# Notebook: a minibinder against a bacterial mobilization protein

Target, a mobilization protein from Bacteria: MSEKQSRLDALKKRKEQLNAQIQKLESLEKARERKRDTRRKILIGSYFIDKANQAGTLFDLYQQMNHYIKRNADRELFHLELVHEEKSVPETESME

Starting binder, 94 residues: MSIKELIEELKRSIKNVSNVVKNFKKSKSGDIKDMRFYLRFIAFFFPEFAEEVEEALEKIKKAPKKEAEKIFLKAIRKIVKKLKKDLEKAKKLQ

Modelled complex:
Amino acid sequence: MSEKQSRLDALKKRKEQLNAQIQKLESLEKARERKRDTRRKILIGSYFIDKANQAGTLFDLYQQMNHYIKRNADRELFHLELVHEEKSVPETESME
Amino acid sequence: MSIKELIEELKRSIKNVSNVVKNFKKSKSGDIKDMRFYLRFIAFFFPEFAEEVEEALEKIKKAPKKEAEKIFLKAIRKIVKKLKKDLEKAKKLQ
């Protein structure tokens, strides 16, 4: 009885340790992929801005952004005129 | 920033602003929203022209489309002329 319960507790402990290690590794990989994705977007943006500036089409690029960016918070970041937000929804109350 | 870098920046600026005029003439759309966009972005990139831009924007707001286009093109051409003067000054300092 006591020895059998002790072995079950040891196995449960080992399972919890392995699950914690798995969750940690998954979290680290997720964070790493988010950093890589952000870096790719920055490099792509820098490339298009540099090319447009050299080609004399910089304002045309930003006019495309004016048509692309819908949310007013993002439009403020670009110093664009604010627009009516078509997909704005009321905040839904949520339980903690 | 070096004077050489300033000269190259002015050349790019003149190219980018001058192309606004060329593309606007080709588009034939003449949308007032596009005119406001280009003027506002020029003021953002060149704060020294903010007063000229605001003056043009106010005149465009009160004008029919054909007059607004003339006001817009005139404002852009004035800014290009001023940038070219700045470029000539920079070249003399080189």
């Amino acid at each position: 009885m006591s020895e059998k319960q002790s072995r079950l507790d040891a196995l449960k402990k080992r399972k919890e340790q392995l699950n914690a290690q798995i969750q940690k590794l998954e979290s680290l990989e997720k964070a790493r992929e988010r950093k890589r994705d952000t870096r790719r977007k920055i490099l792509i943006g820098s490339y298009f801005i540099d090319k447009a500036n050299q080609a004399g089409t910089l304002f045309d690029l930003y006019q495309q952004m004016n048509h692309y960016i819908k949310r007013n918070a993002d439009r403020e970041l670009f110093h664009l005129e604010l627009v009516h937000e078509e997909k704005s929804v009321p905040e839904t109350e949520s339980m903690e | 920033m070096s004077i050489k870098e300033l000269i190259e920046e002015l050349k790019r600026s003149i190219k980018n602003v001058s192309n606004v005029v060329k593309n606007f003439k080709k588009s034939k759309s003449g949308d007032i929203k596009d005119m406001r966009f280009y003027l506002r972005f020029i003021a953002f990139f060149f704060p020294e022209f903010a007063e000229e831009v605001e003056e043009a924007l106010e005149k465009i707001k009160k004008a029919p489309k054909k007059e607004a286009e003339k006001i817009f093109l005139k404002a852009i051409r004035k800014i290009v002329k001023k940038l070219k003067k700045d470029l000539e000054k920079a070249k003399k300092l080189q």

Structures and binding effects in these notes were all computed from models; none has been tested in the laboratory.

## 1. Asn16 to Arg, Asp34 to Glu, Phe41 to Ile

The starting design was the first reference. This candidate carried three substitutions, one in helix 1 and two in helix 2, and together they are predicted to be harmful. In the reference, the binder's Asn16 side chain hydrogen-bonded to the target's Asn53 and to the backbone of Asn53, Thr57 and Leu58. Asp34 hydrogen-bonded to target Gln63, and Phe41 packed against Phe59, Tyr62 and Leu80. The model gave no dependable placement for any of the three replacements. Arg is larger than Asn and charged, which may not suit so closely bonded a spot, but the three effects cannot be separated. The reference stayed as it was.

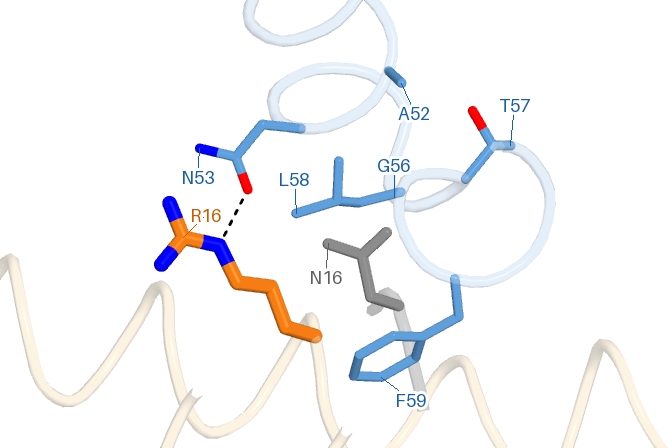
Asn16 to Arg, with the old side chain in gray, the new one in orange and target residues Ala52, Asn53, Gly56, Thr57, Leu58 and Phe59 in blue. Only one of the repeated predictions is pictured each time, with dashes for its possible hydrogen bonds; the text follows the consensus of the predictions, so the two can differ.

## 2. Asn19 to His, Arg40 to Gln

This candidate changed one residue in each helix, and predicted binding was greatly improved. Asn19 had hydrogen-bonded to the backbone of target Gly56; His19 made only light contact with Gly56, Phe59 and Asp60. Arg40 had formed a salt bridge with target Glu81, whereas Gln40 lay against His79. Nearby, the binder's Phe37, Phe41 and Phe44 gained packing on Phe59, Leu58 and Tyr62 respectively, while Lys15 and Asn23 each lost a hydrogen bond. The added aromatic packing may have outweighed the lost polar contacts, though neither substitution can be credited alone. Both were carried forward in the new reference.

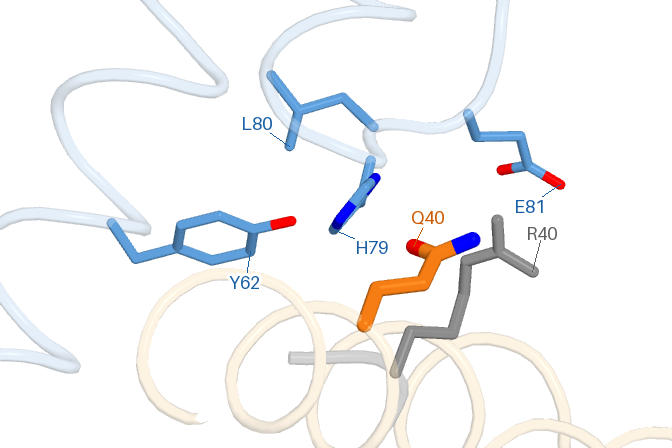
Arg40 to Gln, beside target residues Tyr62, His79, Leu80 and Glu81.

## 3. Arg12 to Asn

With this single substitution in helix 1, the candidate ranked higher, and it became the reference. Arg12 had packed on target Asn53 and Gln54; the shorter, neutral Asn12 kept only Asn53. The binder's Lys15 regained a hydrogen bond to the backbone of Gln54, while Gln40 lost its packing on His79. A smaller side chain at position 12 may leave Lys15 freer to reach Gln54, which would fit the gain.

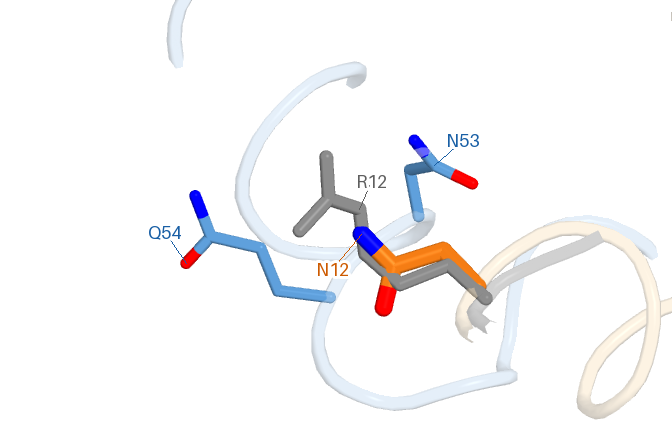
Arg12 to Asn, beside target residues Asn53 and Gln54.

## 4. Tyr38 to Leu

Changing this helix 2 residue alone is predicted to be very harmful. Tyr38 had packed on target Phe59, but no reliable position emerged for Leu38. Leu is still greasy enough to sit beside an aromatic ring, so lost oiliness is a poor explanation; the missing hydroxyl may matter more. The reference was kept.

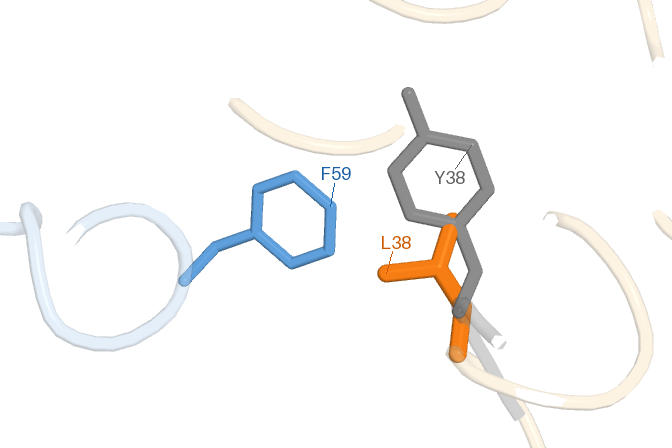
Tyr38 to Leu, laid onto the earlier pose beside target residue Phe59.

## 5. Gln40 to Ile

One substitution in helix 2 again, and predicted binding was greatly reduced. Gln40 had made only slight contact with target Tyr62, His79 and Glu81, and the model could not place Ile40 with confidence. Ile cannot hydrogen-bond through its side chain, which may be a poor match for surroundings that include His79 and Glu81. Gln40 remained in the reference.

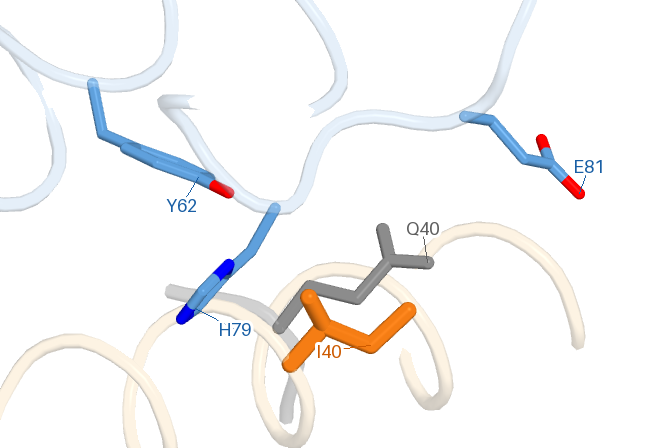
Gln40 to Ile, laid onto the earlier pose beside target residues Tyr62, His79 and Glu81.

## 6. His19 to Leu, Phe41 to Ala, Phe44 to Tyr

The candidate with these three substitutions ranked far lower. His19 had packed on target Phe59, Phe41 on Leu58, Phe59 and Tyr62, and Phe44 on Tyr62, Phe78 and His79. None of the new side chains had a trustworthy position. Ala41 is much smaller than Phe and would be expected to fill less of the space among those target residues, but the other two changes may have contributed. The reference did not change.

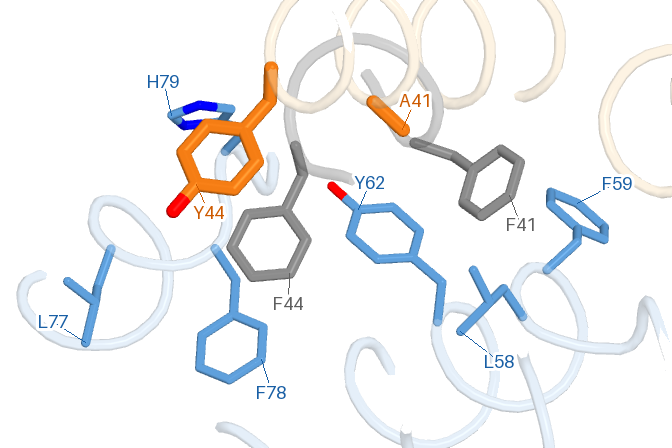
Phe41 to Ala and Phe44 to Tyr, laid onto the earlier pose beside target residues Leu58, Phe59, Tyr62, Leu77, Phe78 and His79.

## 7. Gln40 to Asp

This lone substitution put a negative charge at position 40 and is predicted to be strongly harmful. The light contacts of Gln40 with target Tyr62, His79 and Glu81 gave way to an uncertain pose. Asp and the target's Glu81 are both acidic, so repulsion between them is a plausible cause. Gln40 was retained.

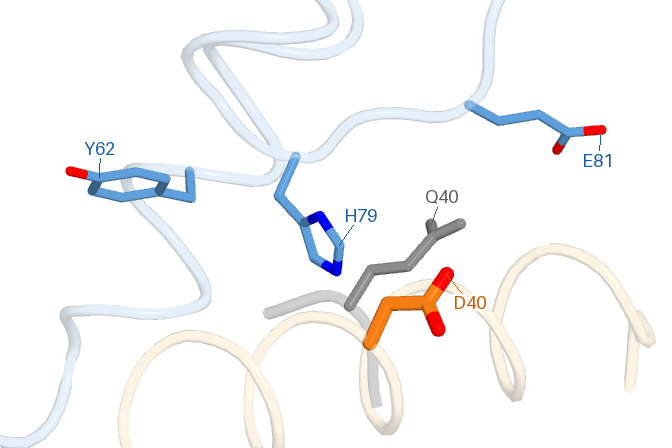
Gln40 to Asp, beside target residues Tyr62, His79 and Glu81.

## 8. Tyr38 to Met, Phe41 to Met

Two helix 2 aromatics became Met, and predicted binding fell sharply. Here the interface could still be read. Met38 made only faint contact with target Phe59, and Met41 held Phe59 and Tyr62 but lost Leu58. The binder's Phe37 and Phe44 also lost packing. His19 and Asn23 each gained a hydrogen bond to target Asp60, which evidently did not compensate. Flexible Met seems a weaker partner than an aromatic ring here, though the pair cannot be split. The reference stood.

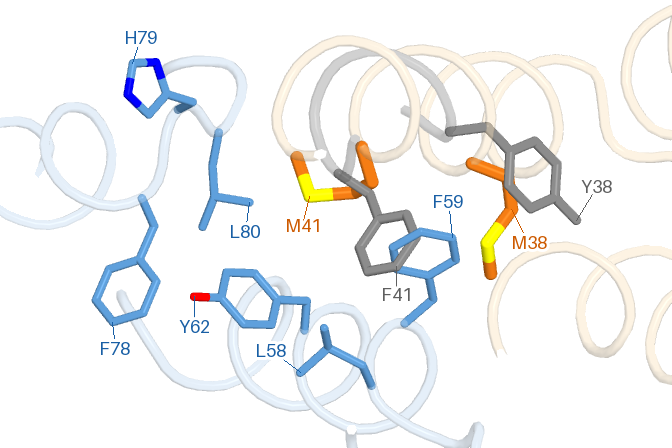
Phe41 to Met and Tyr38 to Met, beside target residues Leu58, Phe59, Tyr62, Phe78, His79 and Leu80.

## 9. Asn16 to Ile, Phe41 to Tyr, Phe44 to Tyr

This trio, spread over both helices, left the candidate ranked far below the reference. Asn16 had kept its hydrogen bonds to target Asn53 and to the backbone of Asn53, Thr57 and Leu58, while Phe41 and Phe44 packed among the target's hydrophobic and aromatic residues. The model was unsure of all three replacements. Ile16 has no polar side-chain group with which to replace those bonds, a likely part of the loss. Nothing was carried forward.

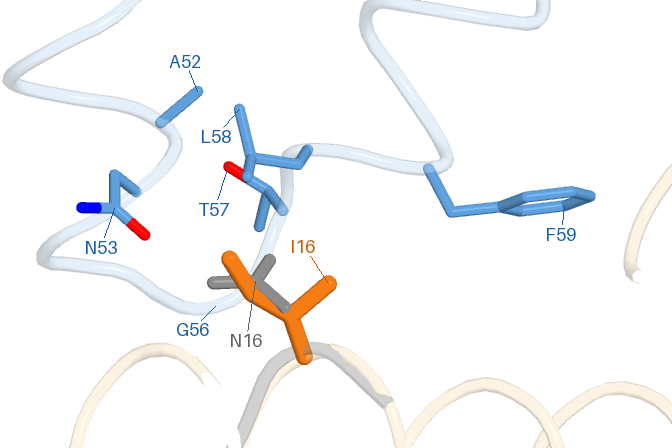
Asn16 to Ile, laid onto the earlier pose beside target residues Ala52, Asn53, Gly56, Thr57, Leu58 and Phe59.

## 10. Phe41 to Trp, Ala43 to Phe

Both substitutions enlarged helix 2 side chains, and together they are predicted to be very harmful. Phe41 had packed on target Leu58, Phe59 and Tyr62, while Ala43 just brushed His79. Neither new residue could be placed reliably. The extra bulk may not fit, but which residue is responsible remains open. The reference was unchanged.

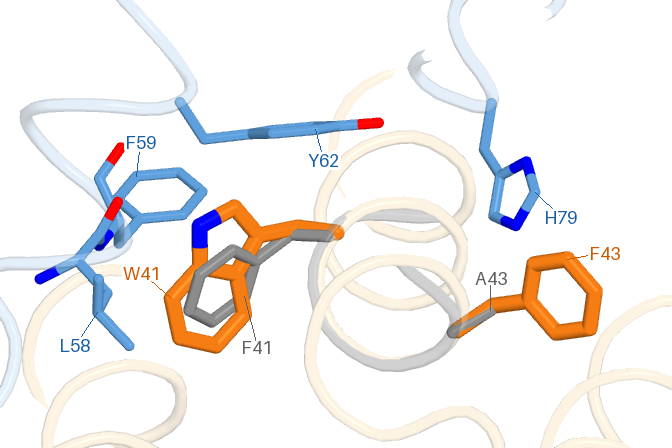
Phe41 to Trp and Ala43 to Phe, laid onto the earlier pose beside target residues Leu58, Phe59, Tyr62 and His79.

## 11. His19 to Met, Asn23 to Ile, Phe45 to Met

Predicted binding was much reduced by this set of two helix 1 substitutions and one in helix 2. His19 had packed on target Phe59, Asn23 had touched it lightly, and Phe45 had packed on Leu58 and Tyr62. The replacements had no dependable pose. Losing the aromatic ring at position 45 may have hurt, but the set does not isolate it. The earlier residues stayed.

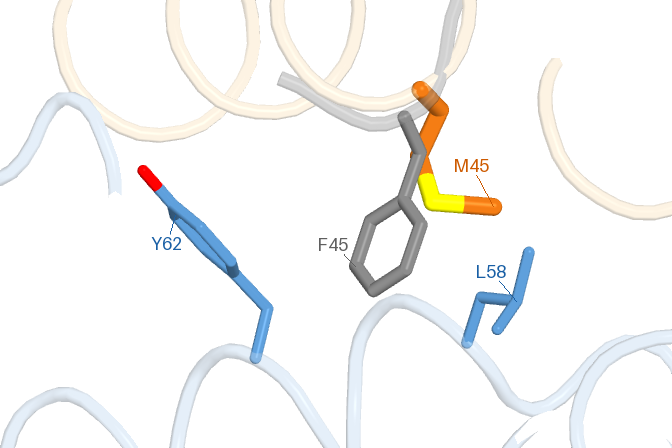
Phe45 to Met, laid onto the earlier pose beside target residues Leu58 and Tyr62.

## 12. Phe37 to Tyr, Tyr38 to Phe, Phe44 to Pro

All three substitutions fell in helix 2, and the candidate ranked far lower. Phe37 had packed on target Phe59, Tyr62, Gln63 and Asn66, Tyr38 on Phe59, and Phe44 on Tyr62, Phe78 and His79. Confidence in the new positions was lacking throughout. Pro commonly disrupts helices, so Pro44 is a reasonable suspect, though not a proven one. The reference was retained.

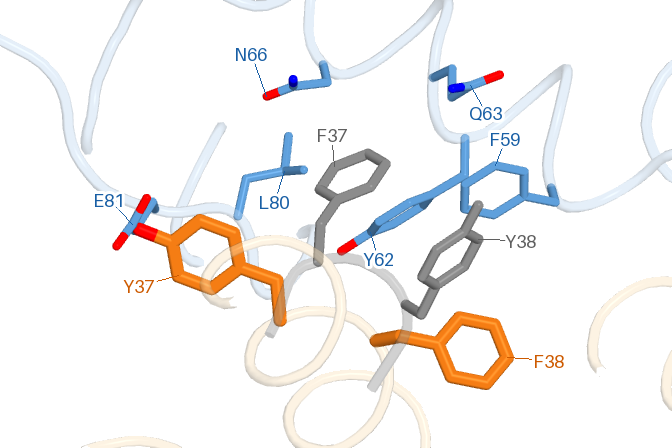
Phe37 to Tyr and Tyr38 to Phe, laid onto the earlier pose beside target residues Phe59, Tyr62, Gln63, Asn66, Leu80 and Glu81.

## 13. Phe37 to Leu, Phe44 to Leu

Here two helix 2 Phe residues became Leu, with a predicted effect that was strongly harmful. Phe37 had covered target Phe59, Tyr62, Gln63 and Asn66, and Phe44 had covered Tyr62, Phe78 and His79. Neither Leu was placed with confidence. Leu is hydrophobic but lacks a ring, which suggests that greasiness alone is not enough for this pair. The reference held.

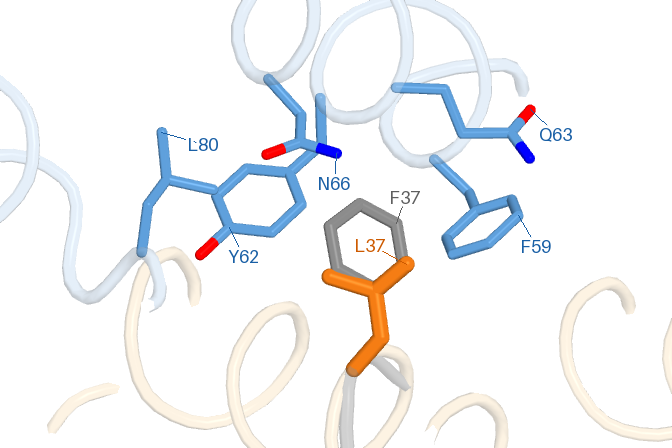
Phe37 to Leu, laid onto the earlier pose beside target residues Phe59, Tyr62, Gln63, Asn66 and Leu80.

## 14. Asn16 to Gln, Phe45 to Tyr

One conservative-looking substitution in each helix, yet predicted binding dropped heavily. Asn16 had bonded to target Asn53 and to the backbone of Asn53, Thr57 and Leu58; Phe45 had packed on Leu58 and Tyr62. Both new poses were uncertain. Gln has the same amide group as Asn on a longer chain, so length may matter at position 16, but Tyr45 could equally be to blame. Neither was kept.

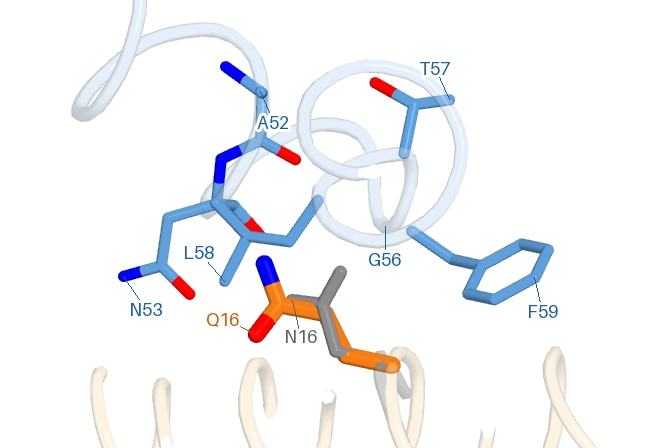
Asn16 to Gln, laid onto the earlier pose beside target residues Ala52, Asn53, Gly56, Thr57, Leu58 and Phe59.

## 15. Phe41 to Ile, Ala43 to Val

This helix 2 pair ranked far lower, although its interface could be modeled. Ile41 kept target Phe59 and Tyr62 but lost Leu58, and Val43 had no lasting contact with the target. The binder's Asn16 and Val17 gained packing on Phe59, while Lys15, Phe37 and Phe44 each lost a contact. Ile's smaller, ringless side chain may cover this patch less well. The reference remained.

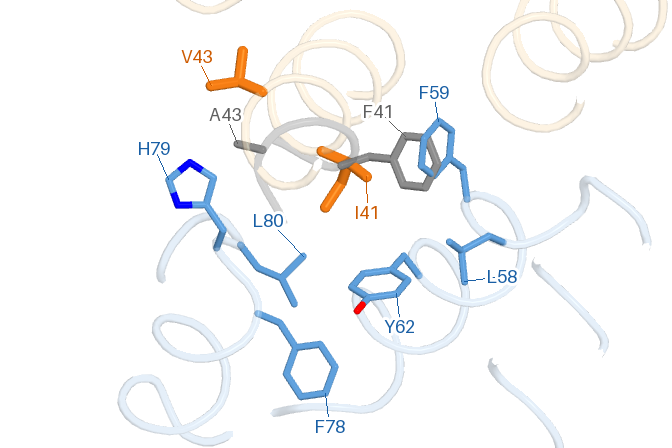
Phe41 to Ile and Ala43 to Val, beside target residues Leu58, Phe59, Tyr62, Phe78, His79 and Leu80.

## 16. Asn12 to Asp, His19 to Tyr, Asn23 to Lys

Three helix 1 substitutions were combined, and they are predicted to be very harmful as a set. Asn12 had packed on target Asn53 and His19 on Phe59, with Asn23 barely in reach of Phe59. The model settled none of the replacements. Two of them introduced charge, but the old contacts do not show which change did the damage. The reference did not move.

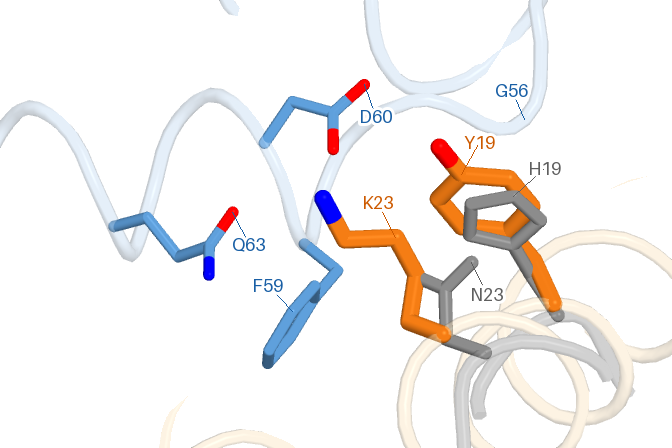
His19 to Tyr and Asn23 to Lys, laid onto the earlier pose beside target residues Gly56, Phe59, Asp60 and Gln63.

## 17. Tyr38 to Thr, Gln40 to Asn, Phe46 to Trp

With two substitutions in helix 2 and one in the loop after it, predicted binding was improved. Thr38 still packed on target Phe59. Asn40 packed on His79 and hydrogen-bonded to its backbone, where Gln40 had made only slight contact. Trp46 packed on Leu58, which Phe46 had scarcely reached. The new polar bond and the larger aromatic surface could both have helped, but their shares are unknown. All three entered the new reference.

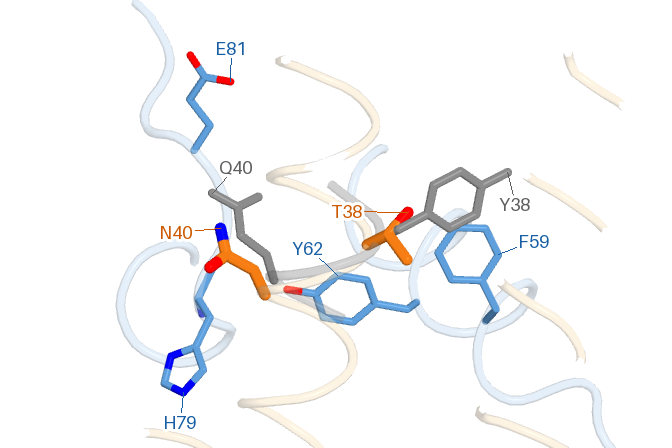
Gln40 to Asn and Tyr38 to Thr, beside target residues Phe59, Tyr62, His79 and Glu81.

## 18. Ser13 to Asp, Phe37 to Leu, Phe44 to Tyr

Measured against the updated reference, this candidate ranked far lower. Ser13 had only grazed target Asn53. Phe37 now packed on Leu80 as well as Phe59, Tyr62, Gln63 and Asn66, and Phe44 packed on Tyr62, Phe78 and His79. No replacement had a reliable pose. Loss of the ring at position 37 may again have contributed, without being isolated. The reference was kept.

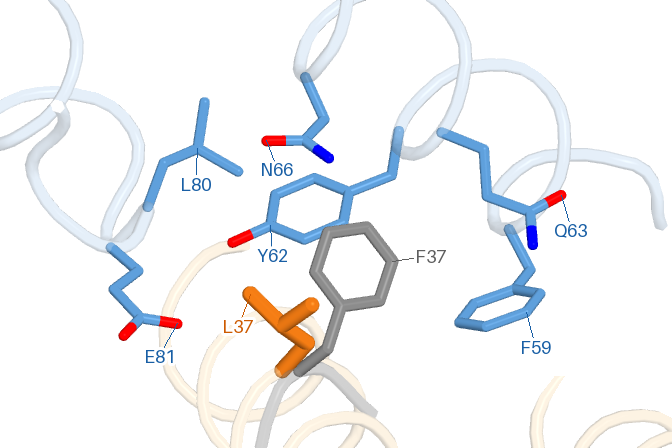
Phe37 to Leu, laid onto the earlier pose beside target residues Phe59, Tyr62, Gln63, Asn66, Leu80 and Glu81.

## 19. Asn23 to Arg

This single helix 1 substitution is predicted to be harmless, leaving binding about unchanged. Asn23 had barely met target Phe59, whereas Arg23 packed against it. The added contact brought no clear predicted benefit, perhaps because this position contributes little. Asn23 stayed in the reference.

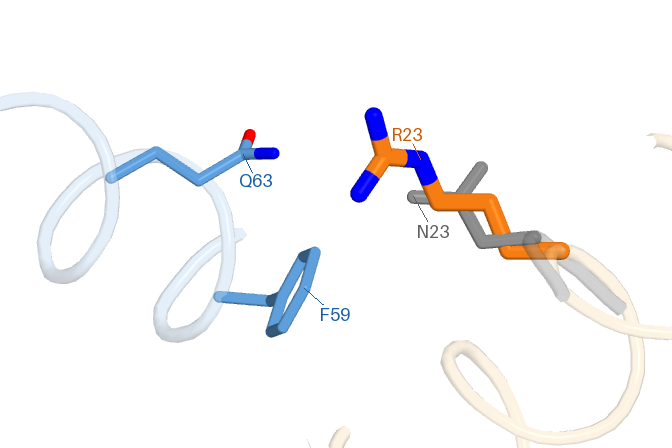
Asn23 to Arg, beside target residues Phe59 and Gln63.

## The best design

Candidate 17 ranked highest overall, far above the start in predicted binding. It combines Arg12 to Asn, Asn19 to His, Tyr38 to Thr, Arg40 to Asn (by way of Gln) and Phe46 to Trp.

Final binder: MSIKELIEELKNSIKNVSHVVKNFKKSKSGDIKDMRFTLNFIAFFWPEFAEEVEEALEKIKKAPKKEAEKIFLKAIRKIVKKLKKDLEKAKKLQ

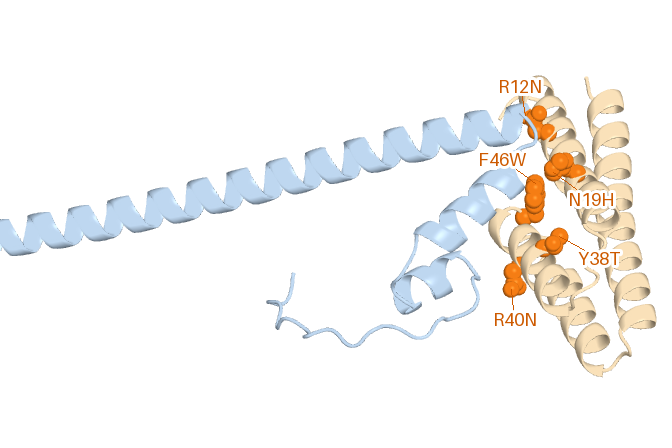
The whole final complex, with the target in pale blue, the binder in pale orange and the side chains that differ from the start as orange spheres.

## What this target wants from a binder

The predictions favor a helix 2 face rich in Phe. Phe37, Phe41, Phe44 and Phe45 cover a target patch formed by Leu58, Phe59, Tyr62, Phe78, His79 and Leu80. Every candidate that altered any of them ranked lower, including those with Tyr, and Trp at position 41 fared no better. Those changes always came in combinations, so the cost of each remains uncertain.

In helix 1, the predictions favor Asn16, whose side chain bonds to target Asn53 and to nearby backbone. Arg, Ile and Gln there all appeared in losing combinations. At position 12, Asn was better than Arg on its own; Asp lost only as part of a set.

Position 40 suits a neutral, polar side chain. Ile and Asp each failed alone, while Gln and Asn appeared in improved combinations. Position 38 accepted Thr in a winning set, but Leu alone was strongly unfavorable. Trp46 came in that same set, so its value is likely rather than shown. Position 23 seems forgiving of Arg.

Best avoided, then, are ringless replacements on the Phe face, a negative charge near the target's Glu81, and the assumption that more contact always means better predicted binding.